User: The surface this binder covers is a mostly helical face of the DUF309 domain-containing protein from Macrococcus armenti, where aromatic and aliphatic side chains lie among charged ones.

The target sequence is: MKNTLLLFVHYFENKRDYFECHEIMEDSWKCKAHYTKQDFEVVLILFATGLYHLRRNNITGAIRTLRKAQFTLRQIDLSPYHQFIDIHHLDSTLSSLIESEQYRQITFPLKSEMRALFNEQYGTHSDEINDEIIHKHVRRDRTQIINARLKALNDKKPVHKSPDKCHHCNKRQ

The starting minibinder, 72 residues long, is: MSRELTEEEKEEIREIGERARQLSPIARTIFEIYDEGPEGYAEAFFALGPDDFEPDPELKERYEALFERVQQ

The two are predicted to dock like this:
Amino acid sequence: MKNTLLLFVHYFENKRDYFECHEIMEDSWKCKAHYTKQDFEVVLILFATGLYHLRRNNITGAIRTLRKAQFTLRQIDLSPYHQFIDIHHLDSTLSSLIESEQYRQITFPLKSEMRALFNEQYGTHSDEINDEIIHKHVRRDRTQIINARLKALNDKKPVHKSPDKCHHCNKRQ
Amino acid sequence: MSRELTEEEKEEIREIGERARQLSPIARTIFEIYDEGPEGYAEAFFALGPDDFEPDPELKERYEALFERVQQ
């Protein structure tokens, strides 16, 4: 979870690539042995998706998505996450976006210890945002997604579980 | 949604949704996160936007026409 969260925040803040944020966290969510619609990963998936749509002027879809993220955030057991993420700040950020209905660049509310780990691993930088990043789903180039998923899998510690491409898929024999 | 969907509208939403999931990873995930069944498809359908259909202009037109019709 920690390595995946840092990768997510890298794409969220440094690249402003919310489509990849969605893909990173969906992959993490689907790799859980018992994933549910009430998982924290779902909150982050919906948060990124909402920002993706806001920046593309799909206001209706964005607001529905952000409201679902906030509802889900308020329903889950937050005790595993409060050491990594300022949950109150995340909730208030969602409320602010829903109320304003306007896109703005958000700094992800990491707790100070997690922020230090992020800075050590990714540094602080801002890539130039362009039409390719904003409209990524229609460009069909999946190379960046594949590389980020491979990197996230390789950063997992093998002592707990093996890297697995498809826990929930039927394997071809 | 300001009104109940007709059975024809629900079926059209389902048909568009099935095609949309093959075009967009976001659409696939949204349909999974929202509820299942005809009501769940309706909620997921309206959480998407026209950009999720852009690779298929015919489907995008159907989405936009249905979206506008249901909003009346």
């Amino acid at each position: 979870m920690k390595n995946t969260l840092l990768l997510f925040v890298h794409y969220f803040e440094n690249k402003r690539d919310y489509f990849e944020c969605h893909e990173i966290m969906e992959d993490s969510w689907k790799c859980k042995a018992h994933y549910t619609k009430q998982d924290f990963e779902v909150v982050l998936i919906l948060f990124a998706t909402g920002l993706y749509h806001l920046r593309r002027n799909n206001i209706t879809g964005a607001i529905r998505t952000l409201r679902k993220a906030q509802f889900t955030l308020r329903q889950i057991d937050l005790s595993p996450y409060h050491q990594f993420i300022d949950i109150h700040h995340l909730d208030s950020t969602l409320s602010s976006l829903i109320e304003s209905e306007q896109y703005r660049q958000i700094t992800f509310p990491l707790k100070s210890e997690m922020r230090a780990l992020f800075n050590e691993q990714y540094g602080t930088h801002s890539d130039e945002i362009n039409d390719e990043i904003i409209h990524k789903h229609v460009r069909r180039d999946r190379t960046q997604i594949i590389n980020a998923r491979l990197k996230a899998l390789n950063d997992k510690k093998p002592v707990h579980k093996s890297p697995d491409k498809c826990h929930h898929c039927n394997k071809r024999q | 949604m300001s009104r109940e969907l007709t059975e024809e509208e629900k079926e059209e939403i389902r048909e568009i949704g099935e095609r949309a999931r093959q075009l967009s990873p976001i659409a696939r995930t949204i349909f999974e996160i929202y509820d299942e069944g005809p009501e769940g498809y309706a909620e997921a359908f309206f959480a998407l936007g026209p950009d999720d259909f852009e690779p298929d202009p015919e489907l995008k037109e159907r989405y936009e026409a249905l979206f506008e019709r249901v909003q009346q």

How do they meet?

Expert: All structures and outcomes here are computed, not measured. The binder's second helix lies across the target's Phe19, His22, Trp29 and Lys68. Its third helix meets target Arg64, and its fourth meets target Arg56.

User: Is E54N predicted to enhance affinity, reduce it or be neutral?

Expert: Neutral, by prediction. In the fourth helix, Glu54 forms a salt bridge with target Arg56, whereas uncharged Asn54 rests against target Val138. Binder Phe46 also loses a backbone hydrogen bond to target Arg64. The bridge seems dispensable, perhaps because binder Asp51 also pairs with Arg56. The starting design remains the baseline, the best so far.

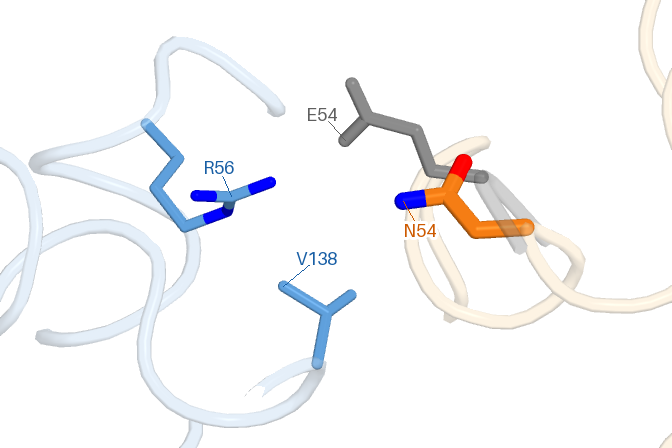
E54N is shown with target Arg56 and Val138, with the old side chain gray, the new one orange and target residues blue. Throughout, dashed lines are the polar contacts of just the one model drawn; the text follows the consensus of the predictions, so the two can differ.

User: Does the I30L mutant bind more tightly than the baseline?

Expert: Yes, more tightly in the model. Ile30, in the second helix, only grazes target Leu46 and Thr49, while Leu30 settles against Thr49. Leucine is similarly hydrophobic but branches farther from the backbone, which probably fits this spot better. I30L joins the baseline.

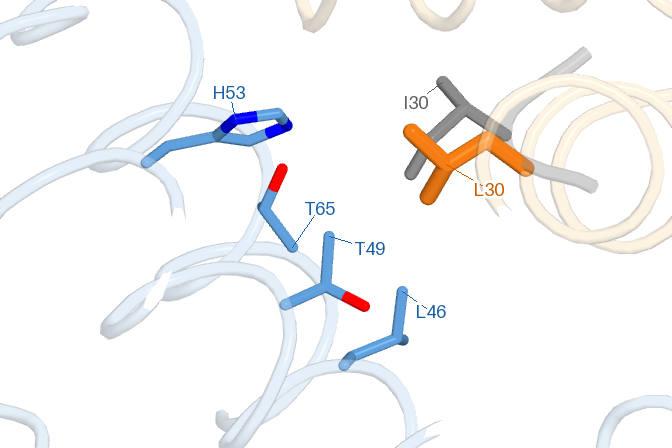
I30L is shown with target Leu46, Thr49, His53 and Thr65.

User: Would T29S disrupt binding?

Expert: No, predicted binding looks undisturbed. On the same helix, Thr29 lies against target Glu26 and hydrogen-bonds to it. Ser29 keeps that bond and also bonds to and touches target His22. Both have a hydroxyl, which may matter more than threonine's methyl. Thr29 stays.

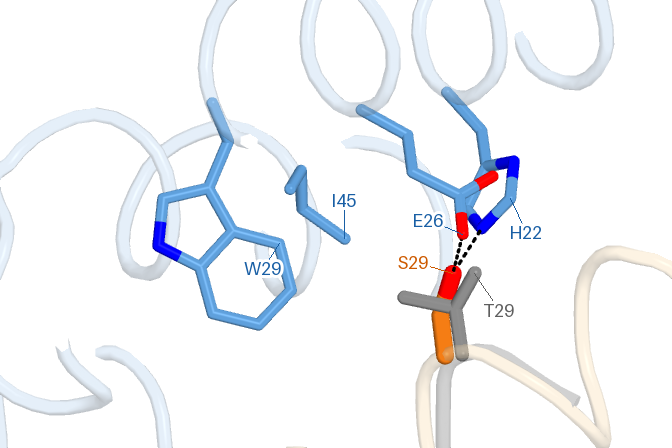
T29S is shown with target His22, Glu26, Trp29 and Ile45.

User: Is Y34F with D51E bad news for binding?

Expert: No, the prediction is good news. At the end of the second helix, Phe34 gives up tyrosine's hydrogen bond to the backbone of target Arg64 but still leans on target Lys68, which binder Ile33 now touches too. Glu51 keeps aspartate's salt bridge with target Arg56 and loses a backbone hydrogen bond to target His137. Better burial of the lysine's hydrocarbon stem may help, though neither substitution is isolated. Both are carried forward.

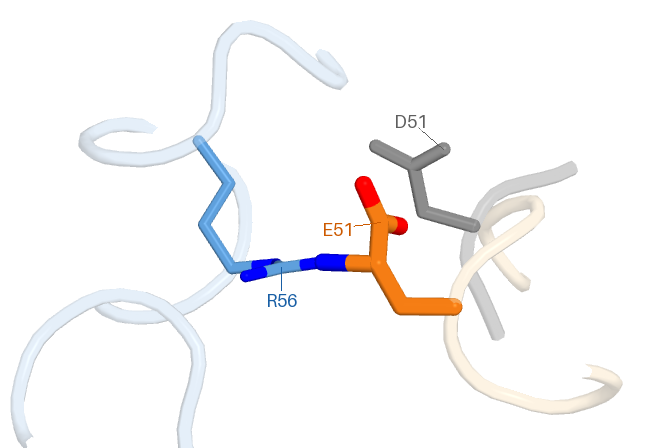
D51E is shown with target Arg56.

User: With E43L and F46Y, would the binder lose grip?

Expert: Yes, its modelled grip loosens greatly. Both positions are in the third helix, facing target Arg64. Glu43 forms a salt bridge there, while Leu43 can only lie alongside. Tyr46 keeps phenylalanine's contact with the arginine and adds target Thr60. The lost charge pair is a plausible cause, but tyrosine could contribute. Neither is kept.

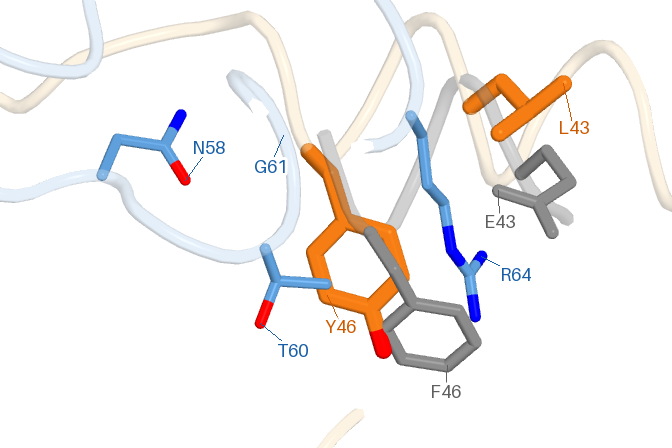
F46Y and E43L are shown with target Asn58, Thr60, Gly61 and Arg64.

User: Compared with the baseline, does L23I with F46W improve binding?

Expert: No, computed binding is on a par. In the first helix, Leu23 has no lasting target contact, and Ile23 only brushes target His137 and Arg140. Trp46 rests on target Arg64 as phenylalanine does, and binder Glu51 gains a hydrogen bond to target Asn58. The larger ring seems tolerated without adding much. The baseline stands.

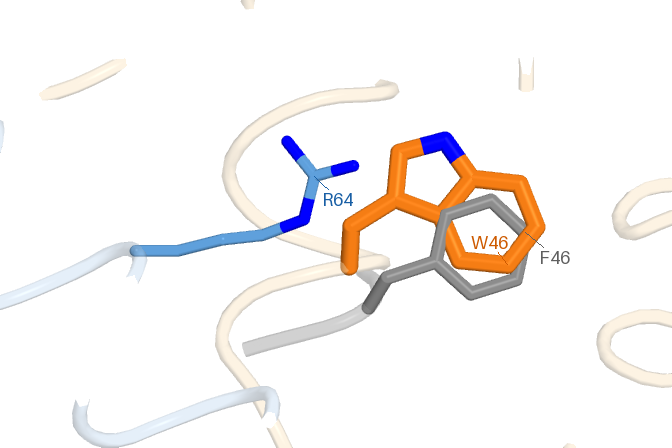
F46W is shown with target Arg64.

User: How would you classify E32D with D52E?

Expert: As affinity-enhancing, in the prediction. In the second helix, the shorter Asp32 keeps the salt bridge with target Lys30, but loses contact with target Trp29 and Lys37 and sits near the like-charged target Glu26. In the fourth helix, Asp52 has no stable partner, whereas Glu52 hydrogen-bonds to target Tyr52 and His137 and pairs with target Arg56. That extra reach is the likelier benefit, although binder Leu30 slips off target Thr49. Both enter the baseline.

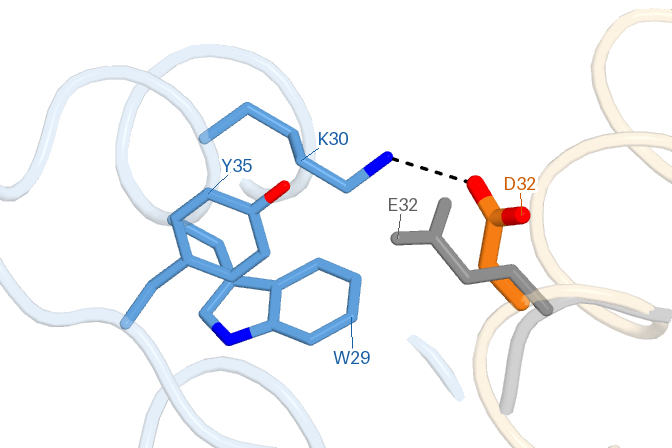
E32D is shown with target Trp29, Lys30 and Tyr35.

User: Does the mutant with M1Q and E52Y bind more tightly?

Expert: No, it is predicted to bind far less tightly. At the chain's start, Met1 just skims target Arg64, and Gln1 has no persistent contact. Tyrosine at binder position 52 still touches target His137, but loses glutamate's hydrogen bonds and its salt bridge with target Arg56. This polar site probably prefers a long acidic side chain. Both are dropped.

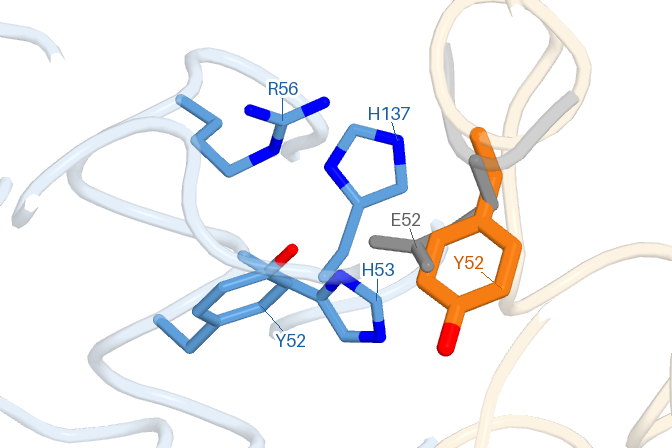
E52Y is shown with target Tyr52, His53, Arg56 and His137.

User: Would P25S with F46L disrupt binding?

Expert: No, the pair enhances predicted binding. At the start of the second helix, Pro25 presses on target Phe19 and Glu23, while Ser25 touches that area lightly. Phe46 has no steady contact in this baseline, but Leu46 lies against target Arg64. Binder Ala47 gains a backbone hydrogen bond to target His53, and Glu51 takes over from Glu52 in pairing with target Arg56. The third helix may sit better, though the credit cannot be divided. Both are kept.

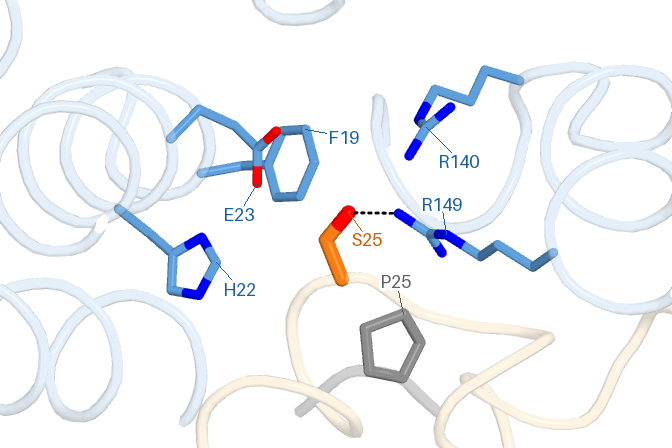
P25S is shown with target Phe19, His22, Glu23, Arg140 and Arg149.

User: Is T29S with F67R bad news?

Expert: Neither good nor bad, as modelled. Ser29 keeps threonine's hydrogen bond to target His22 and adds one to target Glu26, so either hydroxyl again seems to serve. In the fifth helix, Phe67 has no regular target contact, and Arg67 scarcely reaches target Asn58 and Thr60. The baseline is unchanged.

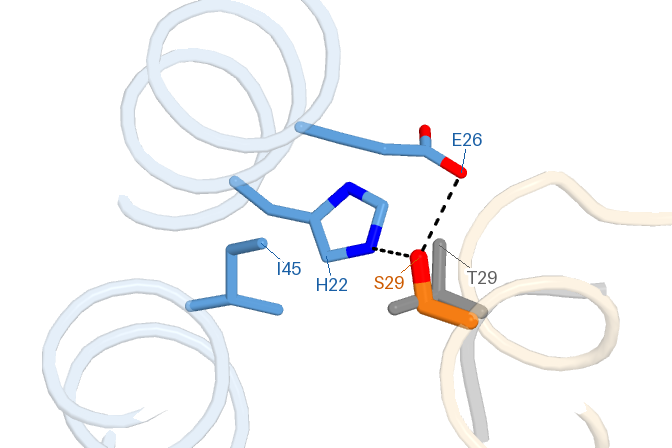
T29S is shown with target His22, Glu26 and Ile45.

User: Would F34E with Q71D cost the binder its grip?

Expert: Yes, the predicted grip loosens sharply. Glu34 replaces the ring on target Lys68 with a salt bridge, and Asp71, in the fifth helix, turns a faint contact with target Arg64 into another. However, binder Ile33 and Glu36 lose their hold on Lys68, and Ala47 leaves Arg64. The new charge pairs may simply displace better contacts. Neither is retained.

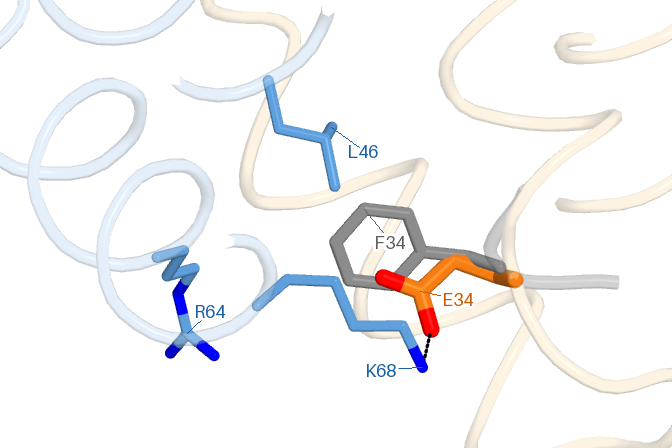
F34E is shown with target Leu46, Arg64 and Lys68.

User: Does I26N with E43Q improve on the baseline?

Expert: No, predicted binding declines steeply. Ile26, in the second helix, nestles among target Phe19, His22, Thr49 and His137, and polar Asn26 keeps only His22. Gln43 touches target Arg64 but cannot form glutamate's salt bridge. The binder shifts, and its Thr29 lets go of His22. Losing either the hydrophobic anchor or the charge could explain this. Both are discarded.

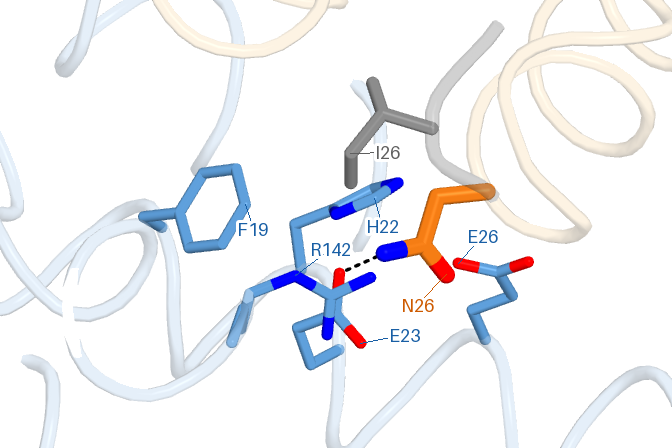
I26N is shown with target Phe19, His22, Glu23, Glu26 and Arg142, with the old binder laid onto the new pose.

User: Is S25A with L46E enhancing, reducing or neutral?

Expert: Strongly affinity-reducing, by prediction. Ala25 trades serine's light contacts for packing against target Phe19. Glu46 adds a salt bridge with target Arg64, which leucine only leans on, but binder Glu43 loses its own, and binder Glu36 loses its bridge to target Lys68. The two glutamates may compete for one arginine, though alanine's part is unresolved. The baseline holds.

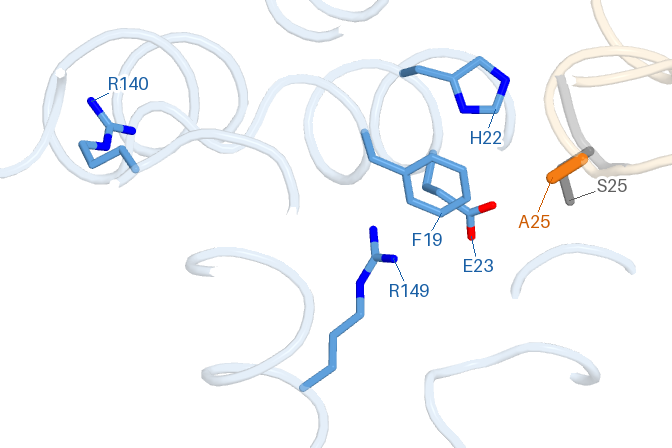
S25A is shown with target Phe19, His22, Glu23, Arg140 and Arg149.

User: Does D35Y with E36D bind more tightly?

Expert: No, less tightly in the model. In the loop after the second helix, Tyr35 keeps aspartate's backbone hydrogen bond to target Lys37. Asp36 loses glutamate's salt bridge with target Lys68, presumably being too short, and merely grazes Lys37. The binder also shifts, and its Ala47 loses the bond to target His53. Neither is carried forward.

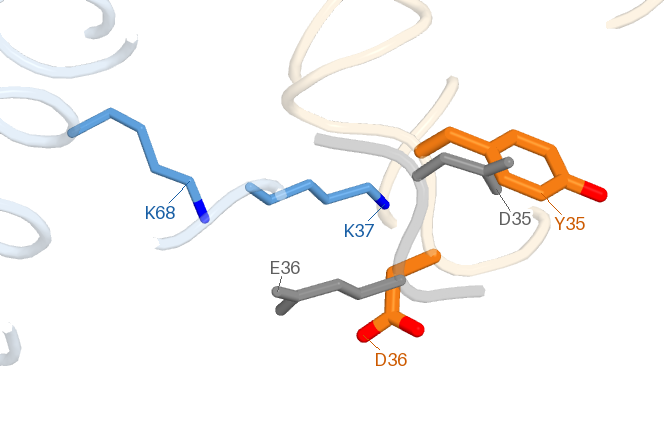
D35Y and E36D are shown with target Lys37 and Lys68.

User: Would S25D with L46K disrupt binding?

Expert: Yes, predicted binding is badly disrupted. Where serine touches lightly, Asp25 presses on target Phe19 and the negative Glu23. Lys46 keeps leucine's contact with target Arg64 but brings positive charge beside it. Binder Ile33 and Glu36 also lose target Lys68. Repulsion at either site could be responsible, and both substitutions are dropped.

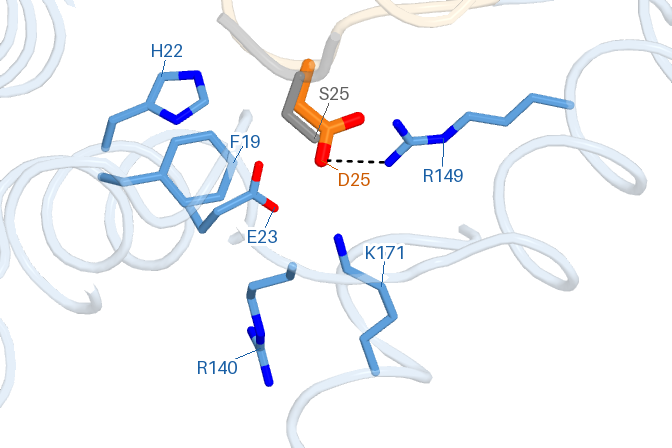
S25D is shown with target Phe19, His22, Glu23, Arg140, Arg149 and Lys171.

User: Which design is best overall?

Expert: The one carrying P25S, I30L, E32D, Y34F, F46L, D51E and D52E. It is predicted to bind far better than the start, with a confidently modelled interface.

Its sequence is: MSRELTEEEKEEIREIGERARQLSSIARTLFDIFDEGPEGYAEAFLALGPEEFEPDPELKERYEALFERVQQ

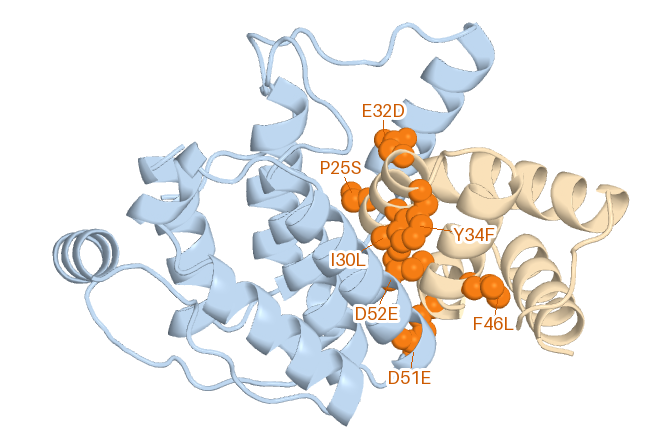
The whole final complex is shown with the target pale blue, the binder pale orange and side chains that differ from the start as orange spheres.

User: What does this target want from a binder?

Expert: The predictions favor a second helix with hydrophobic anchors: Ile26 against target Phe19 and His22, Ile33 against target Trp29, Val42 and Leu46, and Phe34 along target Lys68. They also favor leucine at binder position 30 and accept either threonine or serine at 29.

Around this core, they favor acids that reach the target's polar and basic residues: binder Asp32 to Lys30, Glu36 to Lys68, Glu43 to Arg64, Glu51 to Arg56, and Glu52 to Tyr52 and His137. Binder Ser25 and Leu46 do well together.

Most evidence comes from paired substitutions, so the cautions are tentative. Avoid a polar residue at binder position 26, charge at 25, 34 or 46, a shorter acid at 36, and loss of the acid at 43 or 52. A new salt bridge is no sure gain when it displaces existing contacts.